A methionine lay on a strand of the target, offering its flexible, greasy side chain among valines, glycines, a glutamate and a glutamine. The target was CcmA from Dethiobacter alkaliphilus, annotated as an integral membrane protein involved in cell shape determination, and the binder was a nanobody. Every structure and outcome here was computed, and none was measured in an assay.

Target sequence, possibly a single domain: MKRKKVIKEDKILTVIGKETMIAGTLKGNSPVRIDGGVEGEVHIDSDIIIGEGAVIQANVKGHNIQVAGRVVGNIEASGKLEMLTTGVVEGDVSVHTLHVADGAMLTGNCSMQRAPERKEVQKKANT

Starting nanobody, numbered sequentially rather than by an antibody scheme: QVQLQESGGGLVQAGGSLRLSCAASGNISKPLTIGWYRQAPGKEREFVAAIFGLGATFYADSVKGRFTISRDNAKNTVYLQMNSLKPEDTAVYYCASIRDGYWGQGTQVTVSS

Folding the sequences together gives this model.
């Protein structure tokens, strides 16, 4: 049995649709899927799926982050960043675990951190 | 206090090209984050293309590969180059300041078969 952990799609509570554009800050603590365009900041204290065709010009912070679209900005994942075949990231990434599929493109510095991370339970943030 | 002025619309045969301009003036957030939208008679307004403040671009599926959005920061102007035009592209085209929520008055594009 392979021990690869991926984002559980059945837990997605918020979907930003393919032709939806947001300029601003996306904040939350529930899993989100983004298929549209976002400019600003994405700060989800949970898992993030960036769908194929999505264009994110923002710094992205989350727990596990899956990228099939394009991110122009820095990524901070407290868990895993998984870049799928179509994924493009232009910026620096700071992650615990990195998986890059054949065909994905990462341009920037990668830092893989083993520093102690606060557990979600320990930090009670409800916003 | 923000004004957006579209120009460059007109009548063109299918397969032709047009370039729309969106000139921004007033107290607008910079660098410009501008979206192009269009509305055909009897239809809802739909997204066409956008350019974000650092230059990333985003297109509706229906126009990918045919339309190109660009920006001249010195002129506070955003352009929409429309190639390989189809009758389905016939609409009033609006530019909008996405961050500030202002709309232009629109420019008519008519593509004849």
């Amino acid at each position: 049995m392979k021990r690869k952990k991926v984002i559980k799609e059945d837990k997605i509570l918020t979907v930003i649709g393919k032709e939806t554009m947001i300029a601003g800050t996306l904040k939350g603590n529930s899993p989100v899927r983004i298929d549209g365009g976002v400019e600003g900041e994405v700060h989800i204290d949970s898992d993030i799926i960036i769908g194929e065709g999505a264009v994110i010009q923002a710094n992205v912070k989350g727990h596990n982050i899956q990228v099939a679209g394009r991110v122009v900005g820095n990524i901070e994942a407290s868990g895993k960043l998984e870049m799928l075949t179509t994924g493009v990231v232009e910026g620096d990434v700071s992650v615990h675990t990195l998986h890059v599929a054949d065909g994905a493109m990462l341009t920037g510095n990668c830092s893989m951190q083993r520093a102690p991370e606060r557990k979600e339970v320990q930090k009670k943030a409800n916003t | 206090q923000v004004q957006l002025q579209e120009s460059g619309g007109g009548l063109v045969q299918a397969g032709g090209s047009l370039r729309l301009s969106c000139a921004a003036s007033g107290n607008i957030s910079k660098p410009l984050t501008i979206g192009w939208y269009r509305q055909a008679p009897g239809k809802e307004r739909e997204f066409v293309a956008a350019i974000f403040g650092l230059g990333a671009t985003f297109y509706a599926d229906s126009v990918k590969g045919r339309f190109t959005i660009s920006r001249d920061n010195a002129k506070n102007t955003v352009y929409l180059q429309m190639n390989s035009l189809k009758p389905e592209d016939t609409a009033v085209y609006y530019c909008a300041s996405i961050r500030d929520g202002y709309w232009g008055q629109g420019t008519q594009v008519t593509v004849s078969s």

That methionine was the target's Met21. The nanobody met the site mainly through its CDR2 loop, with contributions from CDR1, CDR3 and the framework. Each mutant was made from the running best and compared with it.

The first mutant, Phe52→Ser in CDR2, made the modelled interaction much weaker. The phenylalanine had lain against the target's Met21, Gly37, Val38, Glu39, Val55 and Gln57. With serine, no reliable pose emerged, probably because so small a side chain left that surface uncovered.

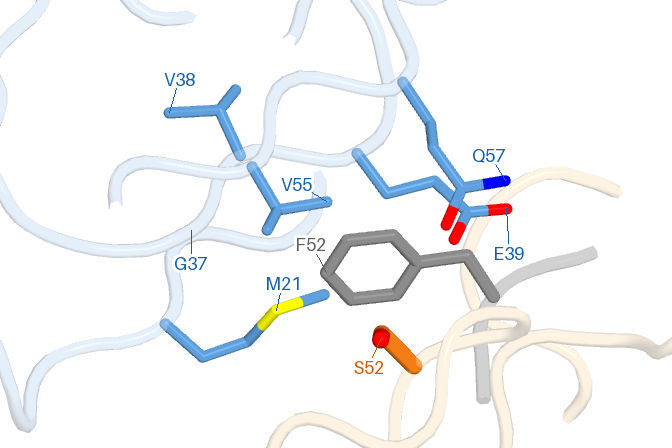
Phe52→Ser near the target's Met21, Gly37 and Val55, with the old side chain gray, the new one orange and target residues blue. Only one of the repeated predictions is pictured each time, with dashes for its possible hydrogen bonds; only those that persist from model to model count as bonds in the text.

With Ala50→Trp/Phe52→Lys, the modelled interaction again became far weaker, and the binder could not be placed confidently. Ala50 had only grazed the target's Met21. Tryptophan may have crowded that spot, or lysine may have replaced the ring poorly; the pair could not be separated.

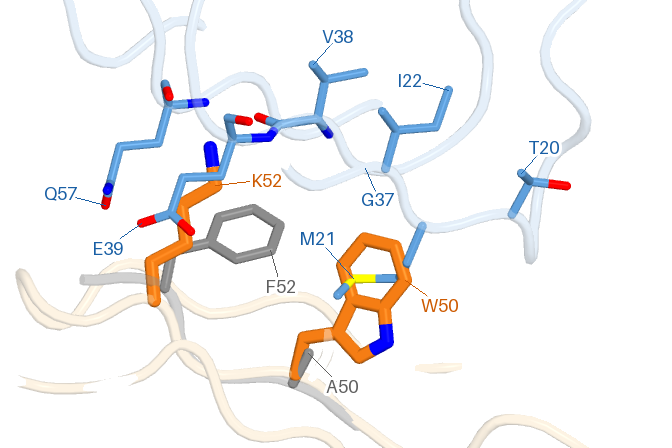
Ala50→Trp/Phe52→Lys laid onto the earlier pose, near the target's Met21, Gly37 and Glu39.

Leu54→Ile, also in CDR2, weakened the modelled interaction. Leucine had rested on the target's Gln57 and hydrogen-bonded to it through the backbone, whereas isoleucine gave no dependable pose. Branching next to the backbone may have disturbed the loop.

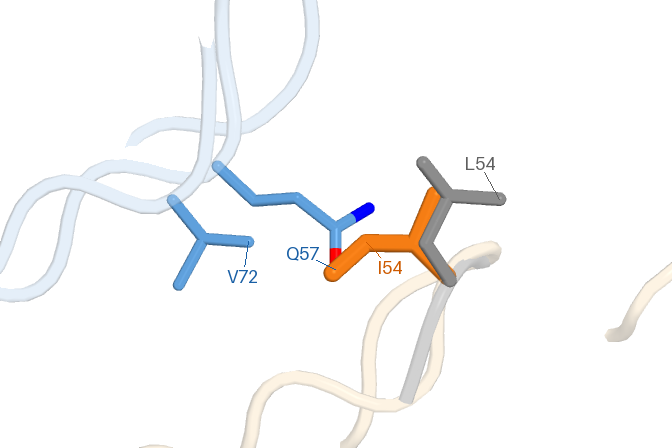
Leu54→Ile laid onto the earlier pose, near the target's Gln57 and Val72.

Leu54→Arg left the modelled interaction about the same, and leucine stayed. Arginine kept both the packing and the backbone hydrogen bond with the target's Gln57, suggesting that side chain shape near the backbone mattered more than a greasy tip.

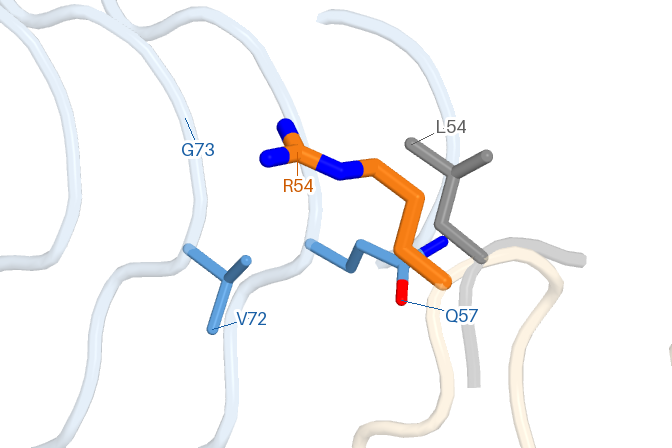
Leu54→Arg near the target's Gln57, Val72 and Gly73.

Gly53→Ser strengthened the modelled interaction and became the running best. Glycine had hydrogen-bonded to the target's Glu39 through its backbone, while serine offered a hydroxyl, a natural partner for a carboxylate. That apparently outweighed the loss of a salt bridge between Glu39 and the binder's Arg99.

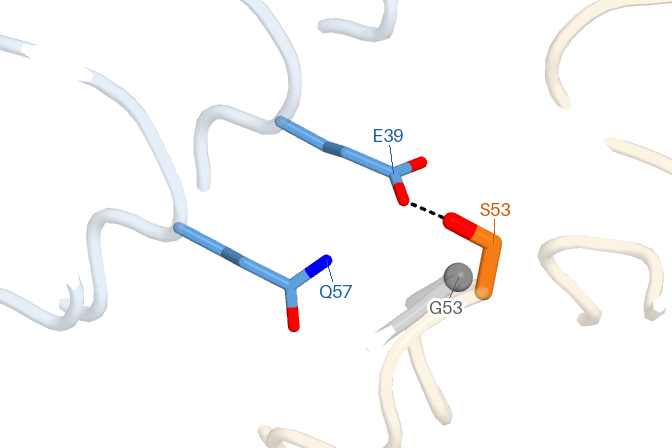
Gly53→Ser near the target's Glu39 and Gln57.

After Phe52→Trp/Arg99→Leu, the modelled interaction was much weaker, with no trustworthy pose. Arg99, in CDR3, had by then only brushed the target's Ala23 and Glu39. The larger ring may not have fitted the phenylalanine's place by Met21 and Gly37, but neither mutation was tested alone.

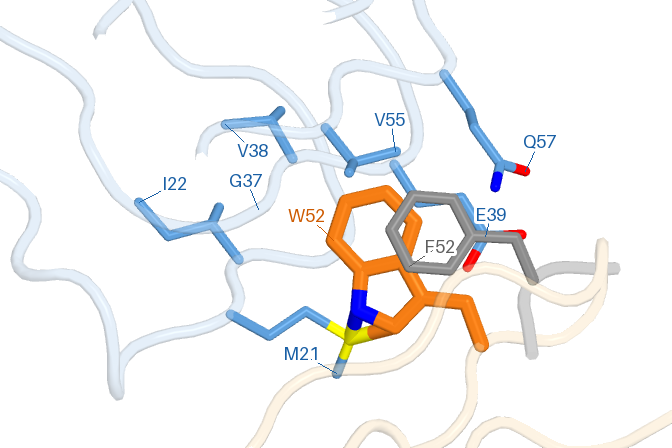
Phe52→Trp near the target's Met21, Gly37 and Val55.

Ala56→Leu, in CDR2, made the modelled interaction much stronger and was carried forward. In the running best, alanine had scarcely reached the target's Val55 and Gln57. Leucine settled against both and extended to Val72, presumably burying hydrophobic surface that had been left open.

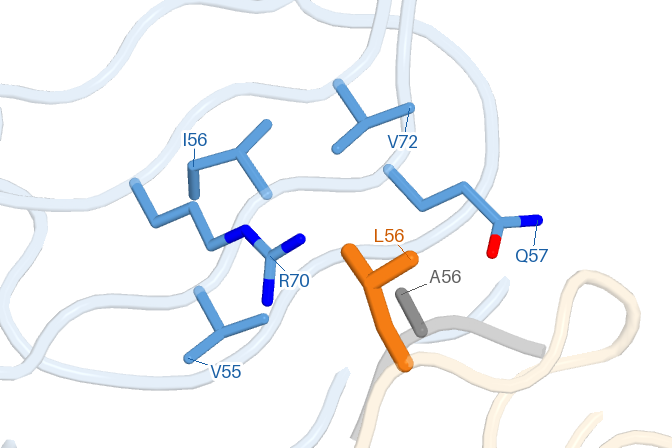
Ala56→Leu near the target's Val55, Gln57 and Val72.

Phe52→Ser, repeated with Ser53 and Leu56 in place, left the modelled interaction far weaker. Broad contact from the target's Met21 to Gln57 again gave way to an uncertain pose, so the improved neighbours evidently could not substitute for the ring.

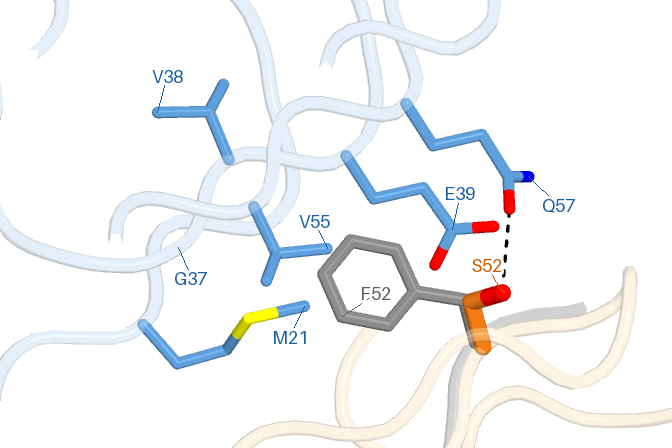
Phe52→Ser near the target's Met21, Glu39 and Gln57.

Phe52→Asn also weakened the modelled interaction sharply and yielded no convincing pose. Asparagine has a flat end, but it is short and polar, and was probably a poor cover for the target's Met21 and Val55.

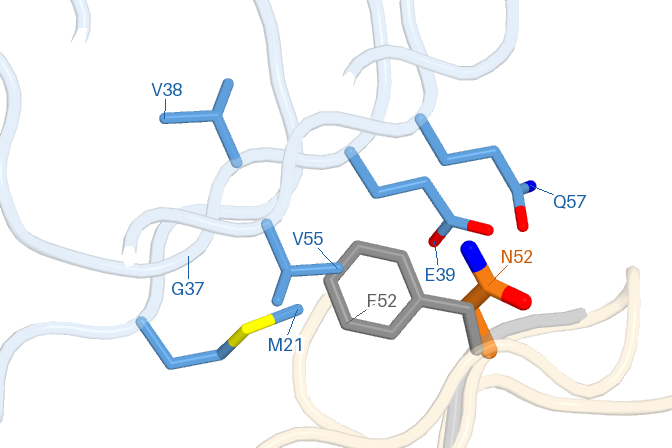
Phe52→Asn laid onto the earlier pose, near the target's Met21, Gly37 and Val55.

With Arg99→Thr, the modelled interaction got weaker. Arginine had packed against the target's Ala23, while threonine made only glancing contact with Ala23 and Glu39. The binder's Thr33 lost its packing on Glu39 too. These losses seemingly outweighed relief from an acidic pairing of the binder's Glu46 with the target's Glu19.

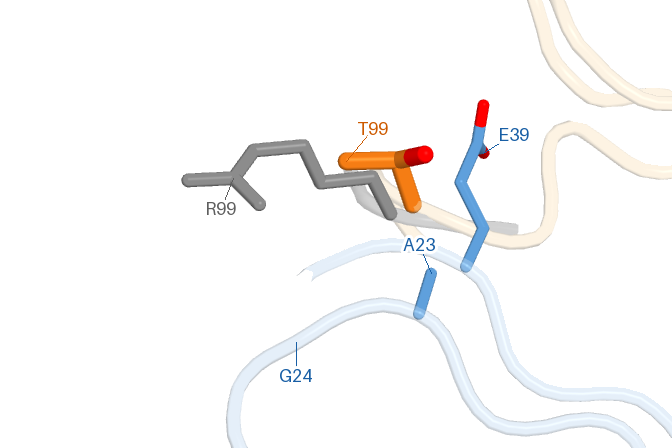
Arg99→Thr near the target's Ala23, Gly24 and Glu39.

Phe52→Val produced a far weaker modelled interaction and no settled pose. Being hydrophobic was apparently not enough: valine lacked the broad face that had spanned the target's Met21, Gly37 and Val55.

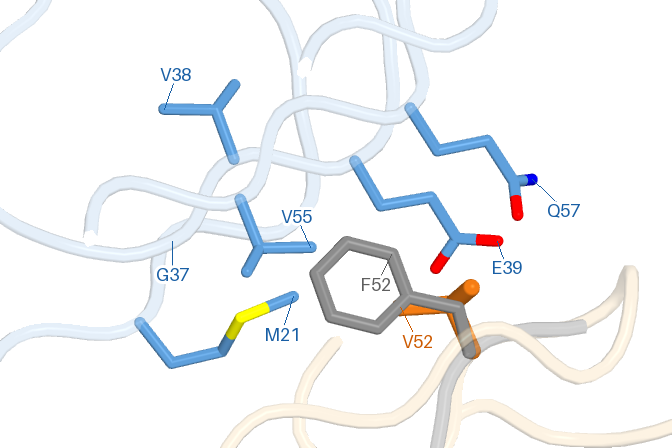
Phe52→Val near the target's Met21, Gly37 and Val55.

Ser53→Leu/Phe58→Ser, both in CDR2, greatly weakened the modelled interaction and left the pose unresolved. Ser53 had been hydrogen-bonding to the target's Glu39 and Gln57, and Phe58 had covered Gly36, Gly37 and Val55. Losing either the hydroxyl or the ring could have been responsible.

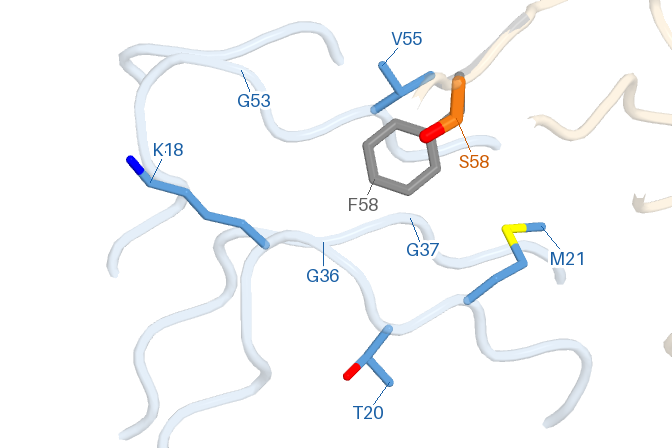
Phe58→Ser laid onto the earlier pose, near the target's Gly36, Gly37 and Val55.

Leu56→Glu made the modelled interaction weaker. Glutamate still touched the target's Gln57 and Val72 and gained a salt bridge to Arg70, but it lost Val55. An ion pair at the edge of the site seemed to be worth less than leucine's hydrophobic packing.

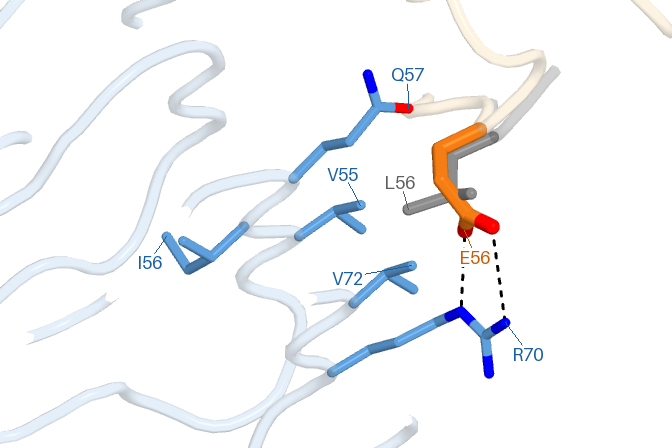
Leu56→Glu near the target's Val55, Arg70 and Val72.

Under Phe58→Asp, the modelled interaction weakened steeply, and no reliable pose remained. Aspartate was probably too short to cover the target's Gly36, Gly37 and Val55, and its charge may have been unwelcome near backbone carbonyls.

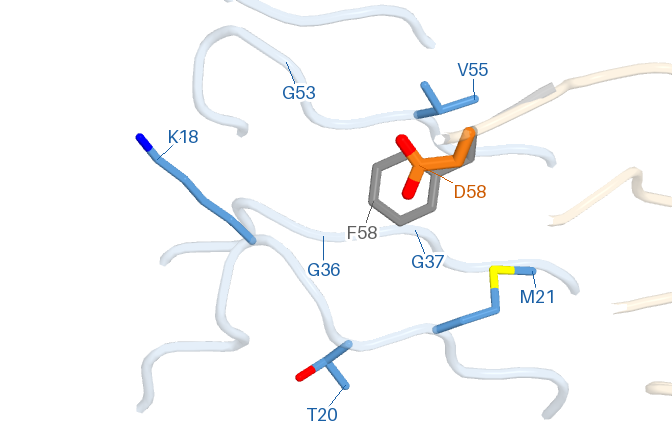
Phe58→Asp laid onto the earlier pose, near the target's Gly36, Gly37 and Val55.

Ser53→Thr/Phe58→Lys gave a stronger modelled interaction and became the running best. Threonine kept hydrogen bonds to the target's Glu39 and Gln57. Lysine lay along Gly36 and Val55, as the ring had, and added hydrogen bonds to the target backbone at Lys18, Asp35 and Gly53, where carbonyl oxygens would suit its ammonium group.

Elsewhere, the binder's Asp61 regained a salt bridge with the target's Lys18, while its Thr33 and Phe52 lost packing on Glu39 and Val38, respectively. The lysine's new bonds were a plausible source of the gain, but neither mutation was isolated.

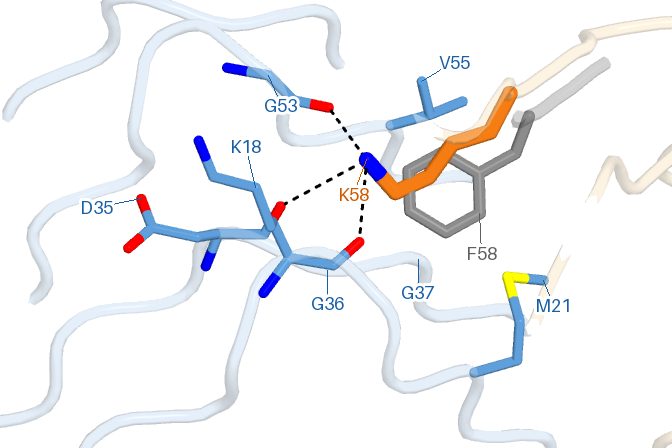
Phe58→Lys near the target's Lys18, Asp35, Gly36, Gly53 and Val55.

Asp100→Asn, in CDR3, left the modelled interaction essentially unchanged and was not kept. Neither side chain made lasting contact with the target, which probably explained why removing the charge mattered so little.

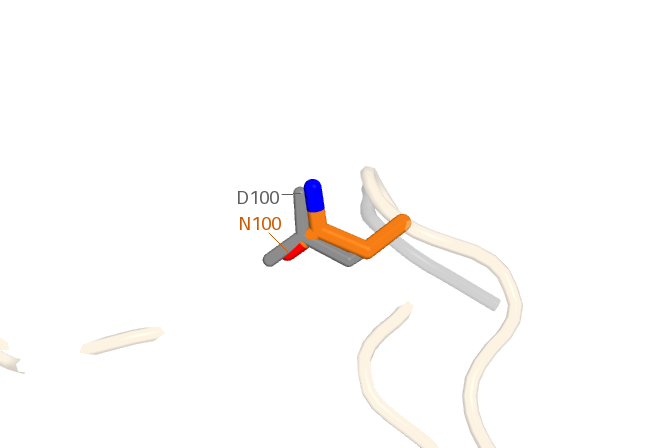
Asp100→Asn, with no target residue close enough to be drawn.

Leu54→Glu/Arg99→Pro resulted in a much weaker modelled interaction. Glutamate still packed on the target's Gln57 but lost the backbone hydrogen bond, and proline kept contact with Ala23. The binder's Thr53 and Lys58 lost hydrogen bonds to Gln57 and Asp35, respectively, although Phe52 and Lys58 gained some packing. CDR2 may have shifted, through either mutation or both.

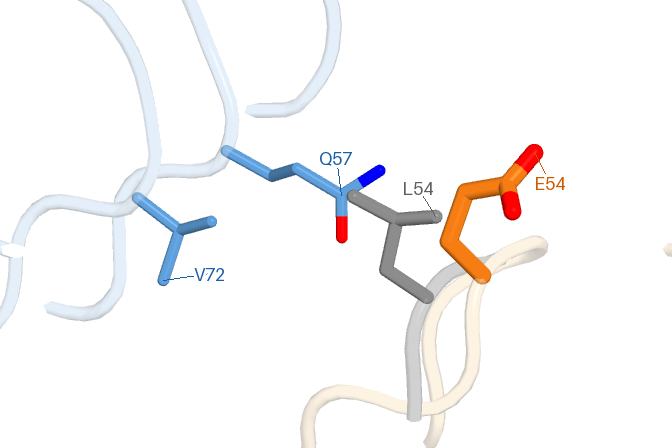
Leu54→Glu near the target's Gln57 and Val72.

With Thr57→Ser/Arg99→Tyr, the modelled interaction became far weaker. Serine, like threonine, hardly touched the target's Val55. Tyrosine spread beyond Ala23 to Met21, Ile22 and Glu39, and hydrogen-bonded to Glu39. The binder's Ala50 lost contact with Met21, and its Glu46 was no longer close to Glu19. These contacts did not explain so large a drop.

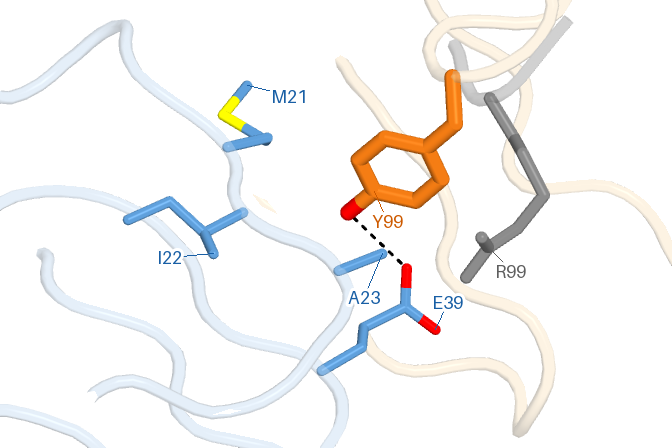
Arg99→Tyr near the target's Met21, Ile22, Ala23 and Glu39, with the old binder laid onto the new pose.

The best design overall carried Gly53→Thr/Ala56→Leu/Phe58→Lys, all in CDR2. Its pose was predicted with confidence, and its modelled interaction was much stronger than that of the starting nanobody.

Final sequence: QVQLQESGGGLVQAGGSLRLSCAASGNISKPLTIGWYRQAPGKEREFVAAIFTLGLTKYADSVKGRFTISRDNAKNTVYLQMNSLKPEDTAVYYCASIRDGYWGQGTQVTVSS

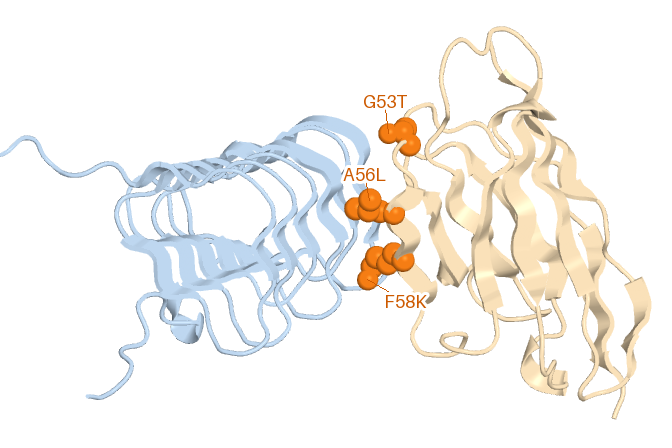
The final complex, with the target pale blue, the binder pale orange and the side chains that differ from the start as orange spheres.

The predictions favored a CDR2 built around phenylalanine at binder position 52, covering the target's Met21, Gly37 and Val55. They favored a small hydroxyl side chain at 53 for the target's Glu39 and Gln57, leucine or arginine at 54 with its backbone bond to Gln57, and leucine at 56 against Val55 and Val72. At 58, lysine reached the target's backbone while retaining packing, though it was tested only alongside Thr53. Arginine remained the preferred residue at 99, against the target's Ala23, and the binder's Phe47, Ala50 and Ile98 completed the cover over Met21.

The predictions argued against replacing Phe52, placing isoleucine at 54, trading the leucine at 56 for a salt bridge, or putting aspartate at 58. Every mutant that replaced Arg99 also had a weaker modelled interaction, although only threonine was tested there alone.